The binder covers a stretch of β-strand on the target, a Streptomycetaceae protein of peptidase inhibitor family I36, along with neighbouring loops and the helical N-terminal segment.

Target sequence: MRTIIRRATAVAVAGVALTALAAGTADARAASGPWAGCPYGAVCVYPQNQDPAASPTDVFWSYGARNLSNQYGWHWVLNNQSGGAHARLCTGSGGAGCTYDMAAQNGVWADLTPINSITLDRP

Starting design, a 90-residue minibinder: MTPKEAFIEEVIEMAIPLLEKAENGEPLNRDNALNNIGVLAYFLEEGYADPFLTKEEKEELKEAIEEFLKKYGVSKEELESHSEPAFPLQ

Predicted complex (target, then binder):
């Protein structure tokens, strides 16, 4: 473990803010690389009331429903998945009651208070 | 580096601090950590990590995953439900 922890390939991407969209969506990124510190292939949730220059608080790497905890108020959520895969915001745990659908390489500025899970959907 | 290789390497690199936190008893979100650790476990089992890790490093990570599962009460079935990578690997 300790030897592996010292690997030099850290993903920290500083300083590229998304253009903020009040209660809306960001335009899709057309590339297959990191997006505001969200690795290509992942869905990322960012800290409340902060632009995506901050580090994400949650990074999701696998298809299926991912439960959220302690996500209140307004957050950026970026869907940087490969293969055109969609992500959905859902009011219930386990992917129940989904109310918003993001295409790949799209983001949303959303009130996550009623949201209890995000699904990473197979394309 | 290809997008596939980058995806695999990023999963490995981001899982390591989570496994370290688990070992040290530091605060972490169990379900979020499990999502990263589940994909890492899949990569170790299926050989996708082989280009990035020595045999010793793979064994060390497998042991760390087992300790995480024990400490946080994660069943094999729950681990597997977080293991399908959100990336076409063919």
């Amino acid at each position: 473990m300790r030897t592996i922890i010292r690997r030099a390939t850290a993903v920290a991407v500083a300083g590229v803010a998304l253009t903020a969209l009040a209660a809306g969506t960001a335009d899709a990124r057309a590339a297959s690389g990191p997006w505001a510190g969200c690795p290509y292939g992942a869905v990322c949730v960012y800290p409340q009331n902060q632009d995506p220059a901050a580090s994400p608080t949650d990074v999701f790497w696998s298809y299926g429903a991912r439960n959220l905890s302690n996500q209140y108020g307004w957050h950026w959520v970026l869907n940087n998945q490969s293969g055109g895969a969609h992500a959905r915001l859902c009011t219930g745990s386990g992917g129940a009651g989904c109310t918003y659908d993001m295409a790949a390489q799209n983001g949303v500025w959303a009130d996550l208070t009623p949201i209890n899970s995000i699904t990473l959907d197979r394309p | 580096m290809t997008p596939k290789e980058a995806f695999i390497e990023e999963v490995i690199e981001m899982a390591i601090p989570l496994l370290e936190k688990a070992e040290n008893g530091e605060p972490l979100n169990r379900d979020n950590a499990l999502n990263n650790i589940g994909v890492l476990a899949y990569f170790l089992e299926e050989g996708y990590a082989d280009p990035f890790l020595t045999k010793e490093e793979k064994e060390e990570l497998k042991e760390a995953i087992e300790e995480f599962l024990k400490k946080y009460g994660v069943s094999k079935e729950e681990l597997e439900s977080h293991s399908e990578p959100a990336f076409p690997l063919q």

The target's Trp61 lies at the centre of this surface, surrounded by side chains from binder helices 1 and 2. Helix 5 and the binder's tail reach the target's Ser62, Tyr63, Arg66 and Arg122, while helices 1 and 4 meet its N-terminal segment. All structures here are computed, and every change in binding is a prediction rather than a measurement. Each mutant is built on the running best, initially the starting design, and compared with it.

## Mutant 1: N35V

Asn35, on binder helix 2, rests against the target's Phe60 and hydrogen-bonds to Ser62 and the Trp61 backbone. Replacing it with valine is predicted to impair binding severely. The mutant cannot be placed reliably on the target, probably because valine cannot make those bonds and is also less suited to a helix.

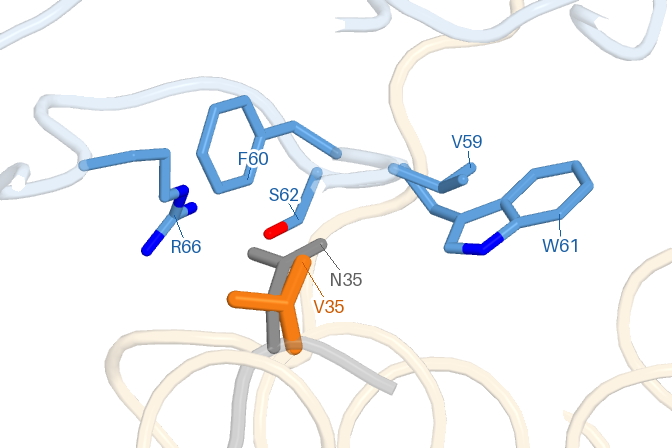
N35V beside target Phe60, Trp61 and Ser62, with the old side chain gray, the new one orange and target residues blue. Each close-up shows one of several predicted models, with close polar atoms joined by dashes; the text follows the consensus of the predictions, so the two can differ.

## Mutant 2: E9Y and A86I

Binder Glu9, on helix 1, grazes the target's Thr9. Ala86, in the tail, lies against target Ser62 and Tyr63 and shares a backbone hydrogen bond with Trp61. The pair is expected to hurt.

Tyr9 only brushes target Arg7. Ile86 touches the same three residues as alanine, but the backbone bond is gone and the binder shifts. A branched side chain may hold the tail too far from the target, though neither edit is tested alone.

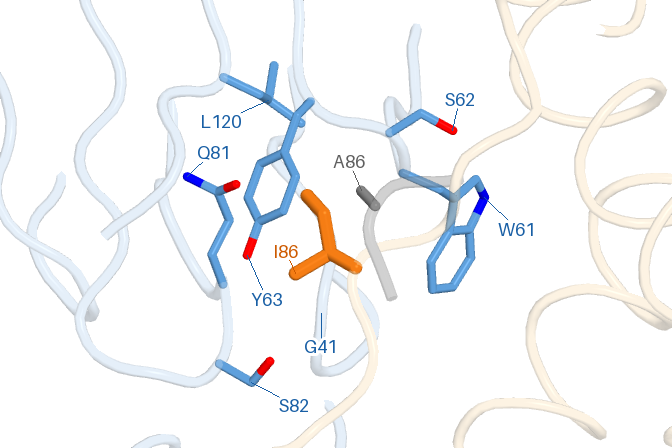
A86I among target Trp61, Ser62 and Tyr63.

## Mutant 3: E20L and A86T

Binder Glu20, on helix 1, touches target Ile5, and Ala86 holds the tail against target Trp61, Ser62 and Tyr63. These edits are expected to hurt badly, and no dependable binding arrangement emerges. Both mutants with a β-branched residue at 86 fare poorly, which suggests limited room there, although E20L may contribute.

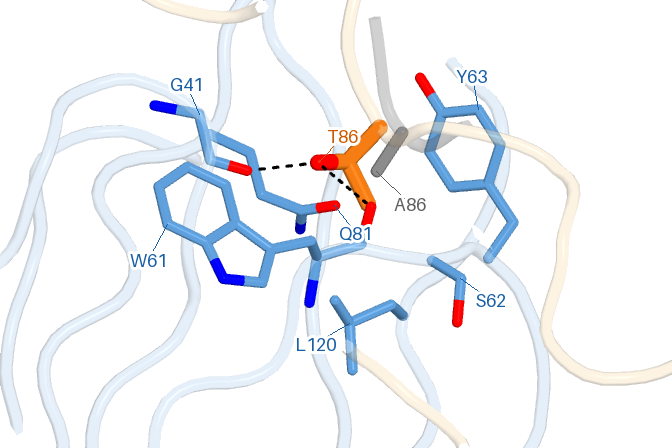
A86T near target Trp61, Ser62 and Tyr63.

## Mutant 4: D31E

Asp31, on binder helix 2, has no lasting contact with the target. Lengthening it to glutamate is predicted to improve binding, and this mutant becomes the running best.

Glu31 lies against target Phe60, Arg66 and Asn67 and hydrogen-bonds to the Asn67 backbone. The extra methylene probably supplies reach that aspartate lacks. Nearby, binder Asn29 gains bonds to target Thr57 and Asp58, while binder Asn32 trades its bond to Asp58 for one to the Val59 backbone.

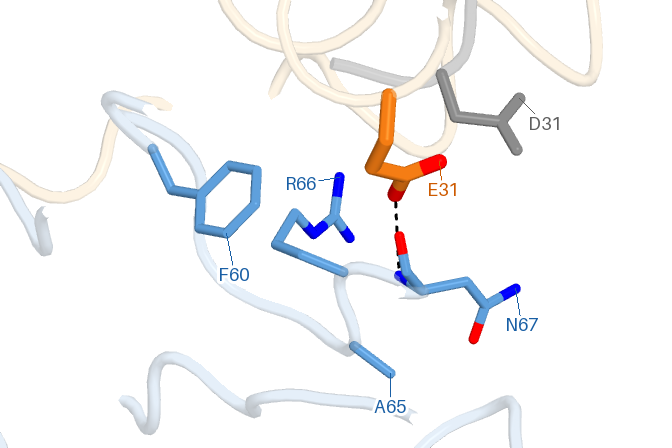
D31E with target Phe60, Arg66 and Asn67.

## Mutant 5: V11I and N32W

Binder Val11, on helix 1, touches target Trp61. Asn32, on helix 2, meets target Asp58 and bonds to the Val59 backbone. Enlarging both is predicted to impair binding.

Both new residues keep these contacts, and Trp32 adds target Thr57, but binder Asn36 loses its bond to the Val59 backbone. Added bulk at either position may disturb the fit along the strand.

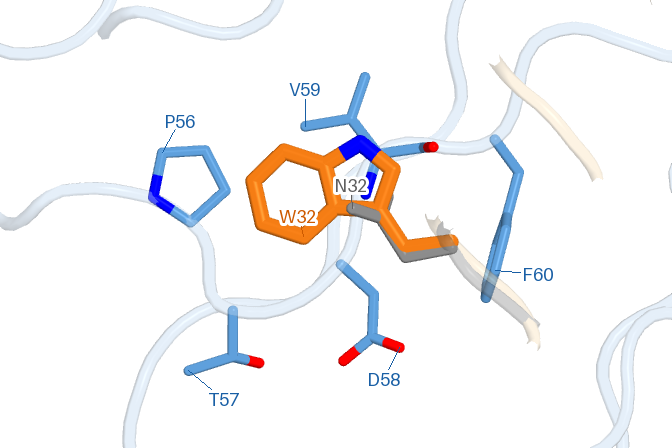
N32W by target Thr57, Asp58 and Val59, with the old binder laid onto the new pose.

## Mutant 6: F7L and M14F

On binder helix 1, Phe7 contacts target Gly41 and Trp61, and Met14 contacts target Pro39, Val59 and Trp61. Together the edits are expected to hurt greatly.

Phe14 keeps methionine's partners, whereas Leu7 leaves both of its own for target Tyr40. Binder Phe87 also loses target Tyr40 and Ser82. Removing the aromatic ring beside Trp61 is a plausible cause, but the stiffer residue at 14 could share the blame.

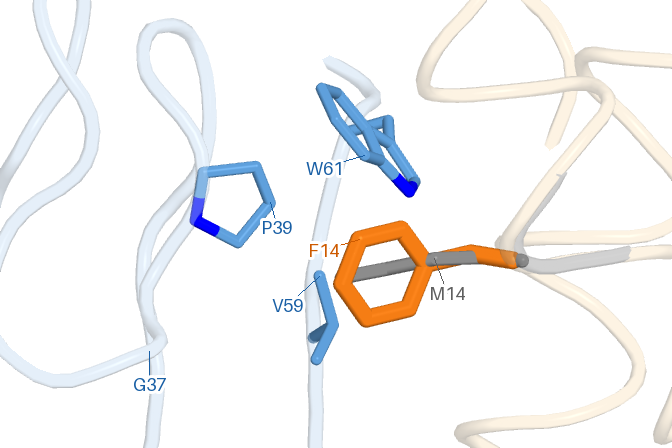
M14F by target Pro39, Val59 and Trp61, with the old binder laid onto the new pose.

## Mutant 7: N35D and H82Y

Binder Asn35 now bonds to the target backbone at Val59, Trp61 and Ser62, and to the Ser62 side chain. His82, on helix 5, leans on target Arg66 and bonds through its backbone to Ser62. The pair is expected to help, and both edits join the running best.

Asp35 keeps the bonds to Trp61 and Ser62 and adds a salt bridge with Arg66, while Tyr82 repeats histidine's contacts. Gaining a complementary charge with little change in shape is the likelier explanation, but the two effects are not separated.

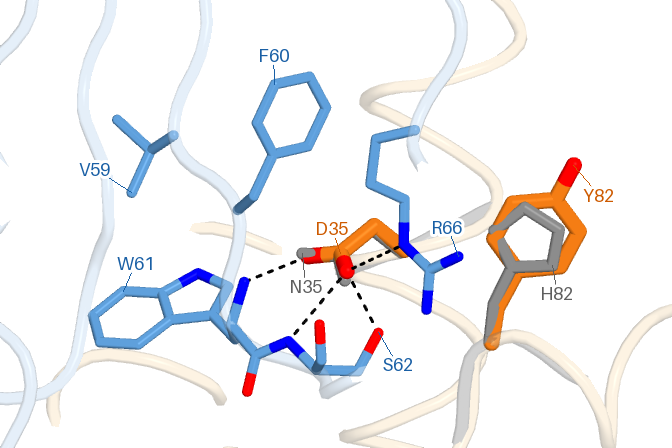
N35D and H82Y around target Trp61, Ser62 and Arg66, with the old binder laid onto the new pose.

## Mutant 8: V39W, F52Y and A64I

Binder Val39, on helix 2, sits against target Trp61 and Ser62. The backbone of Phe52, on helix 3, bonds to target Arg7, and Ala64, on helix 4, skims target Arg2. This combination is predicted to impair binding sharply.

Trp39 bonds to Ser62 but gives up valine's close fit, Tyr52 disengages, and Ile64 meets target Arg2 and Ile5. Helix 1 loses contacts with target Ser32, Gly41 and Val59. Tryptophan may be too large for the centre of the interface, though the other edits cloud that inference.

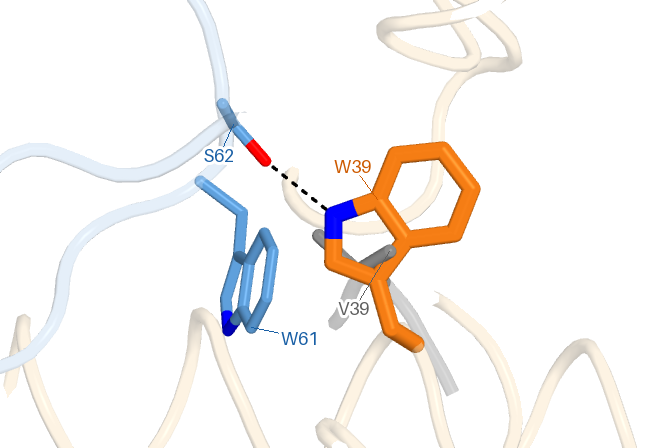
V39W next to target Trp61 and Ser62.

## Mutant 9: F7Y, L53I and E56Q

Binder Phe7 lies against target Gly41 and Trp61, loop residue Leu53 grazes target Arg7, and Glu56 on helix 4 has no regular partner. Predicted binding is about the same, so the edits are not kept.

Tyr7 preserves the ring's contacts and adds a bond to the Trp61 backbone, while Ile53 and Gln56 do not engage the target. The new bond may only repay the cost of taking a hydroxyl out of water.

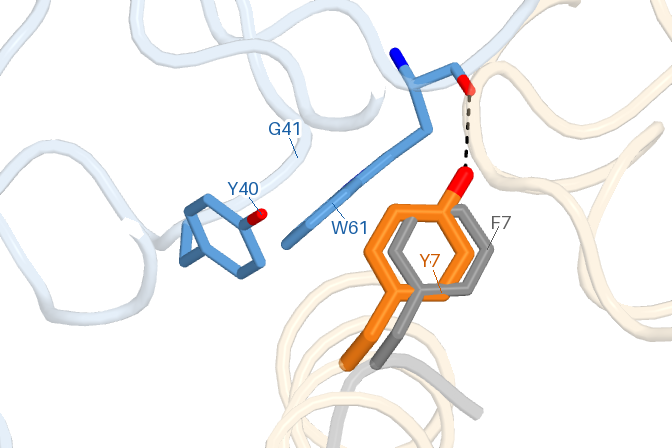
F7Y with target Tyr40, Gly41 and Trp61.

## Mutant 10: V11W, D35W and A64D

Binder Val11 touches target Trp61, Asp35 bonds to target Trp61, Ser62 and Arg66, and Ala64 just reaches target Arg2. The three edits are expected to hurt severely, leaving no trustworthy model of the complex. Tryptophan at 35 cannot reproduce the carboxylate's bonds, and two large rings probably crowd Trp61, but no single edit can be blamed.

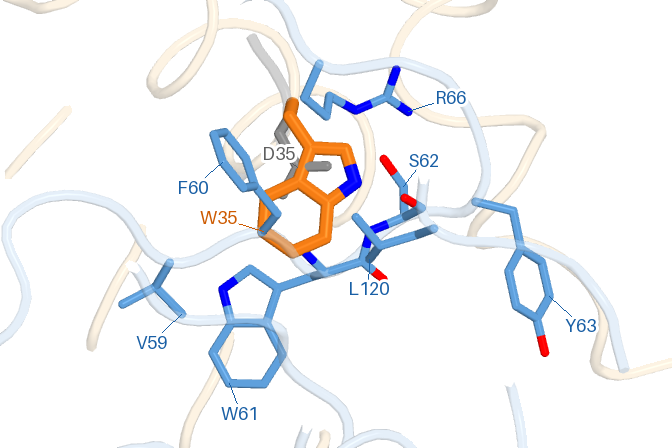
D35W near target Trp61, Ser62 and Arg66, with the mutant laid onto the earlier design's pose.

## Mutant 11: I12L and L61D

Neither Ile12 on binder helix 1 nor Leu61 on helix 4 consistently touches the target in the running best. Editing them is expected to make little difference, and the running best stands. The new residues also stay out of the interface, which probably explains the tolerance.

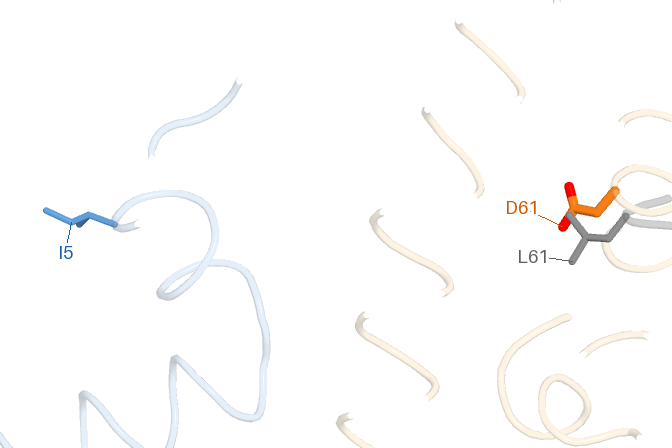
Binder edit L61D, shown with target Ile5.

## Mutant 12: E20H and E63D

Binder Glu20 makes glancing contact with target Ile5, as Glu63 on helix 4 does with target Arg2. Binding is predicted to stay roughly level, and neither edit is retained. His20 still brushes Ile5, while Asp63 has no stable partner. Such marginal contacts appear to contribute little.

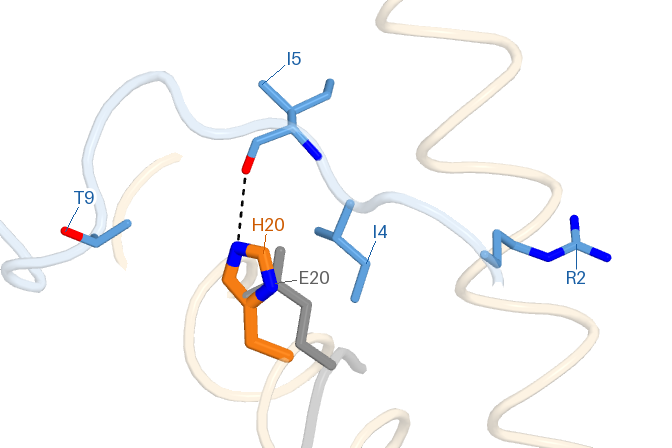
E20H near target Arg2, Ile4, Ile5 and Thr9.

## Mutant 13: E9R

Binder Glu9 has no persistent target contact at this stage. Reversing its charge is expected neither to help nor to hurt, and the edit is dropped. Arg9 likewise finds no partner, and a salt bridge that appears between binder Glu63 and target Arg2 brings no evident benefit.

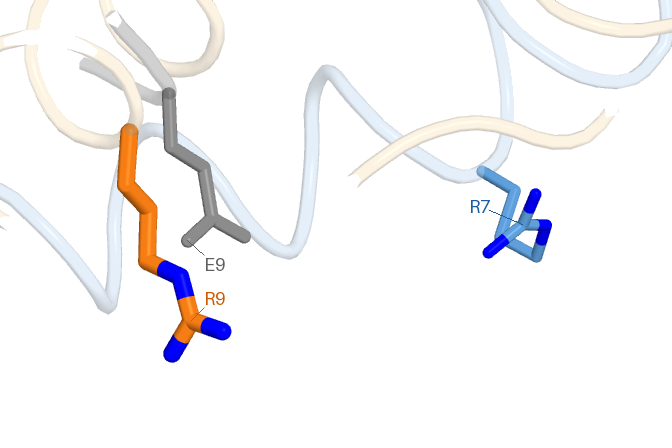
E9R, shown with target Arg7.

## Mutant 14: E84A

Glu84, in the binder's tail, rests on target Tyr63, pairs with its backbone and forms a salt bridge with target Arg122. Trimming it to alanine is predicted to impair binding greatly.

The backbone bond survives, but the salt bridge and side-chain contact with Tyr63 vanish, as does the bond from binder Ser81 to target Arg66. This lone edit points to the glutamate side chain, which probably secures the tail through both charge and packing.

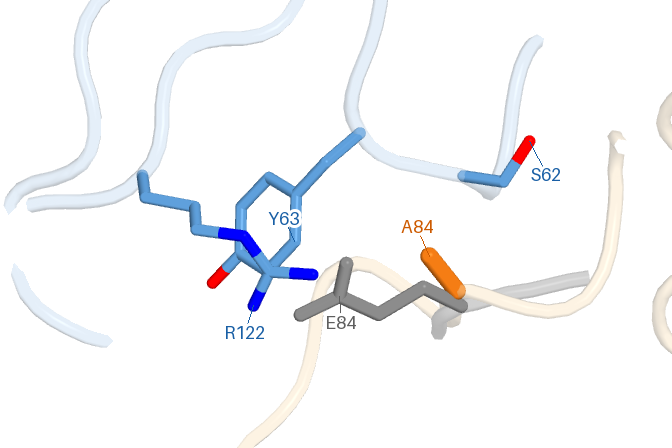
E84A beside target Ser62, Tyr63 and Arg122.

## Mutant 15: E10K, K58R and S81E

Binder Glu10, on helix 1, touches target Trp61. Lys58, on helix 4, has no settled contact, and Ser81, on helix 5, bonds through its backbone to target Arg66. The set is predicted to improve binding, and all three edits enter the running best.

Lys10 contacts target Pro39 as well as Trp61, Arg58 remains unengaged, and Glu81 keeps the backbone bond. Binder Glu60 gains a bond to the backbone of target Ile4. Lysine's long hydrocarbon stem may fit better, or extra negative charge may suit the surroundings of Arg66; the contributions are unresolved.

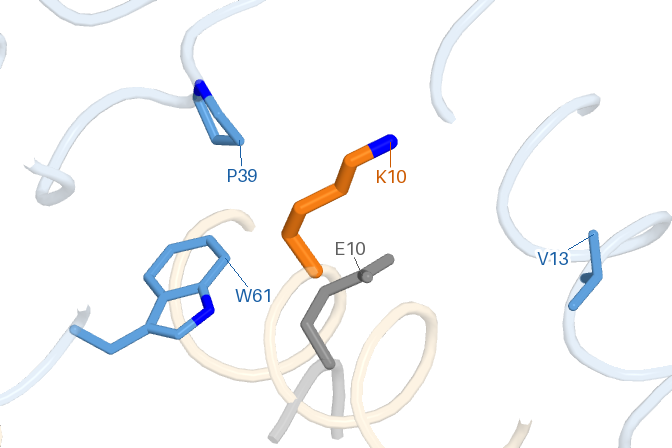
E10K with target Val13, Pro39 and Trp61.

## Mutant 16: F7Y

Binder Phe7, still against target Gly41 and Trp61, now becomes tyrosine with no accompanying edit. Binding is expected to be essentially unchanged, so phenylalanine stays. Tyr7 again keeps both contacts and bonds to the Trp61 backbone, suggesting that the ring matters more than the hydroxyl.

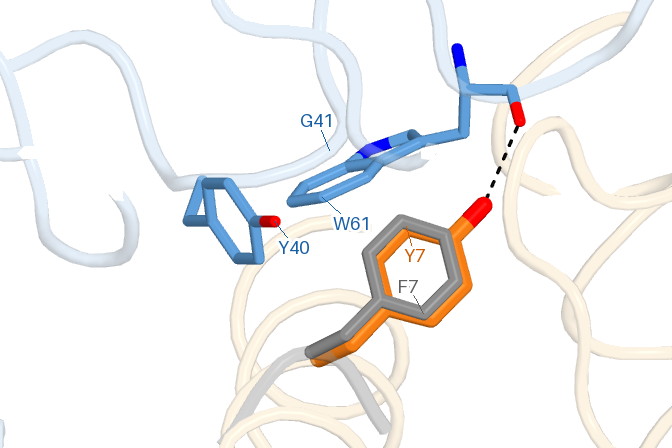
F7Y beside target Tyr40, Gly41 and Trp61.

## Mutant 17: E63D

In the running best, binder Glu63 forms a salt bridge with target Arg2. Shortening it leaves predicted binding about where it was, and the edit is not adopted. Asp63 only grazes Arg2, so this peripheral bridge seems dispensable, perhaps because water competes for both charges.

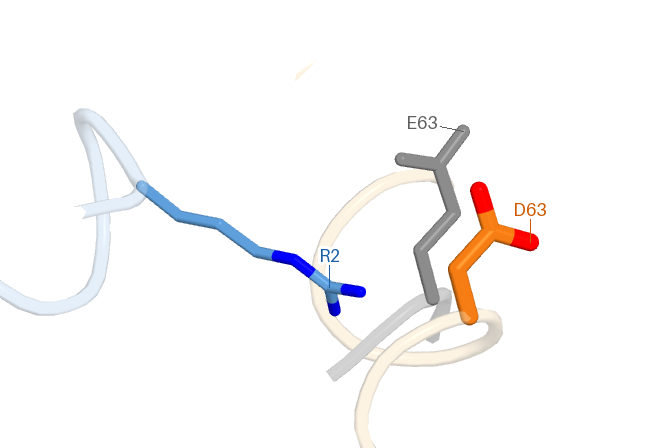
E63D with target Arg2.

## What this target wants

The best design overall is mutant 15: MTPKEAFIEKVIEMAIPLLEKAENGEPLNRENALDNIGVLAYFLEEGYADPFLTKEEREELKEAIEEFLKKYGVSKEELEEYSEPAFPLQ

It carries E10K, D31E, N35D, K58R, S81E and H82Y. Its interface is modelled with confidence, and it is predicted to bind far better than the starting design.

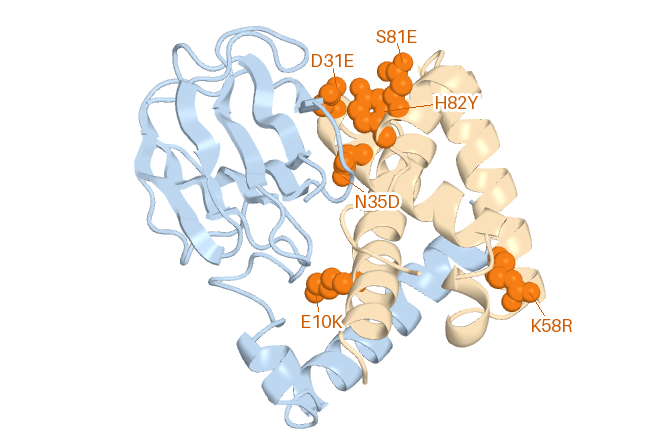
The final complex, with the target pale blue, the binder pale orange and side chains that differ from the start as orange spheres.

The predictions favor a snug enclosure of target Trp61: an aromatic ring at binder position 7, compact valines at 11 and 39, and flexible chains such as Lys10 and Met14. Most of these preferences rest on combined edits and remain tentative.

Along the target's strand, they favor polar binder side chains that can reach its backbone, with asparagines at 32 and 36, aspartate at 35 beside target Arg66, and glutamate at 31 extending to target Asn67. In the binder's tail, they favor glutamate at 84 for target Tyr63 and Arg122, and a small residue at 86 that lets the backbones pair.

The clearest things to avoid are a hydrophobic residue at binder position 35 and loss of the Glu84 side chain. Added bulk at 11, 32 or 39 and branching at 86 are also suspect. Peripheral binder positions such as 12, 53, 56 and 63 accept conservative edits, but with no predicted gain.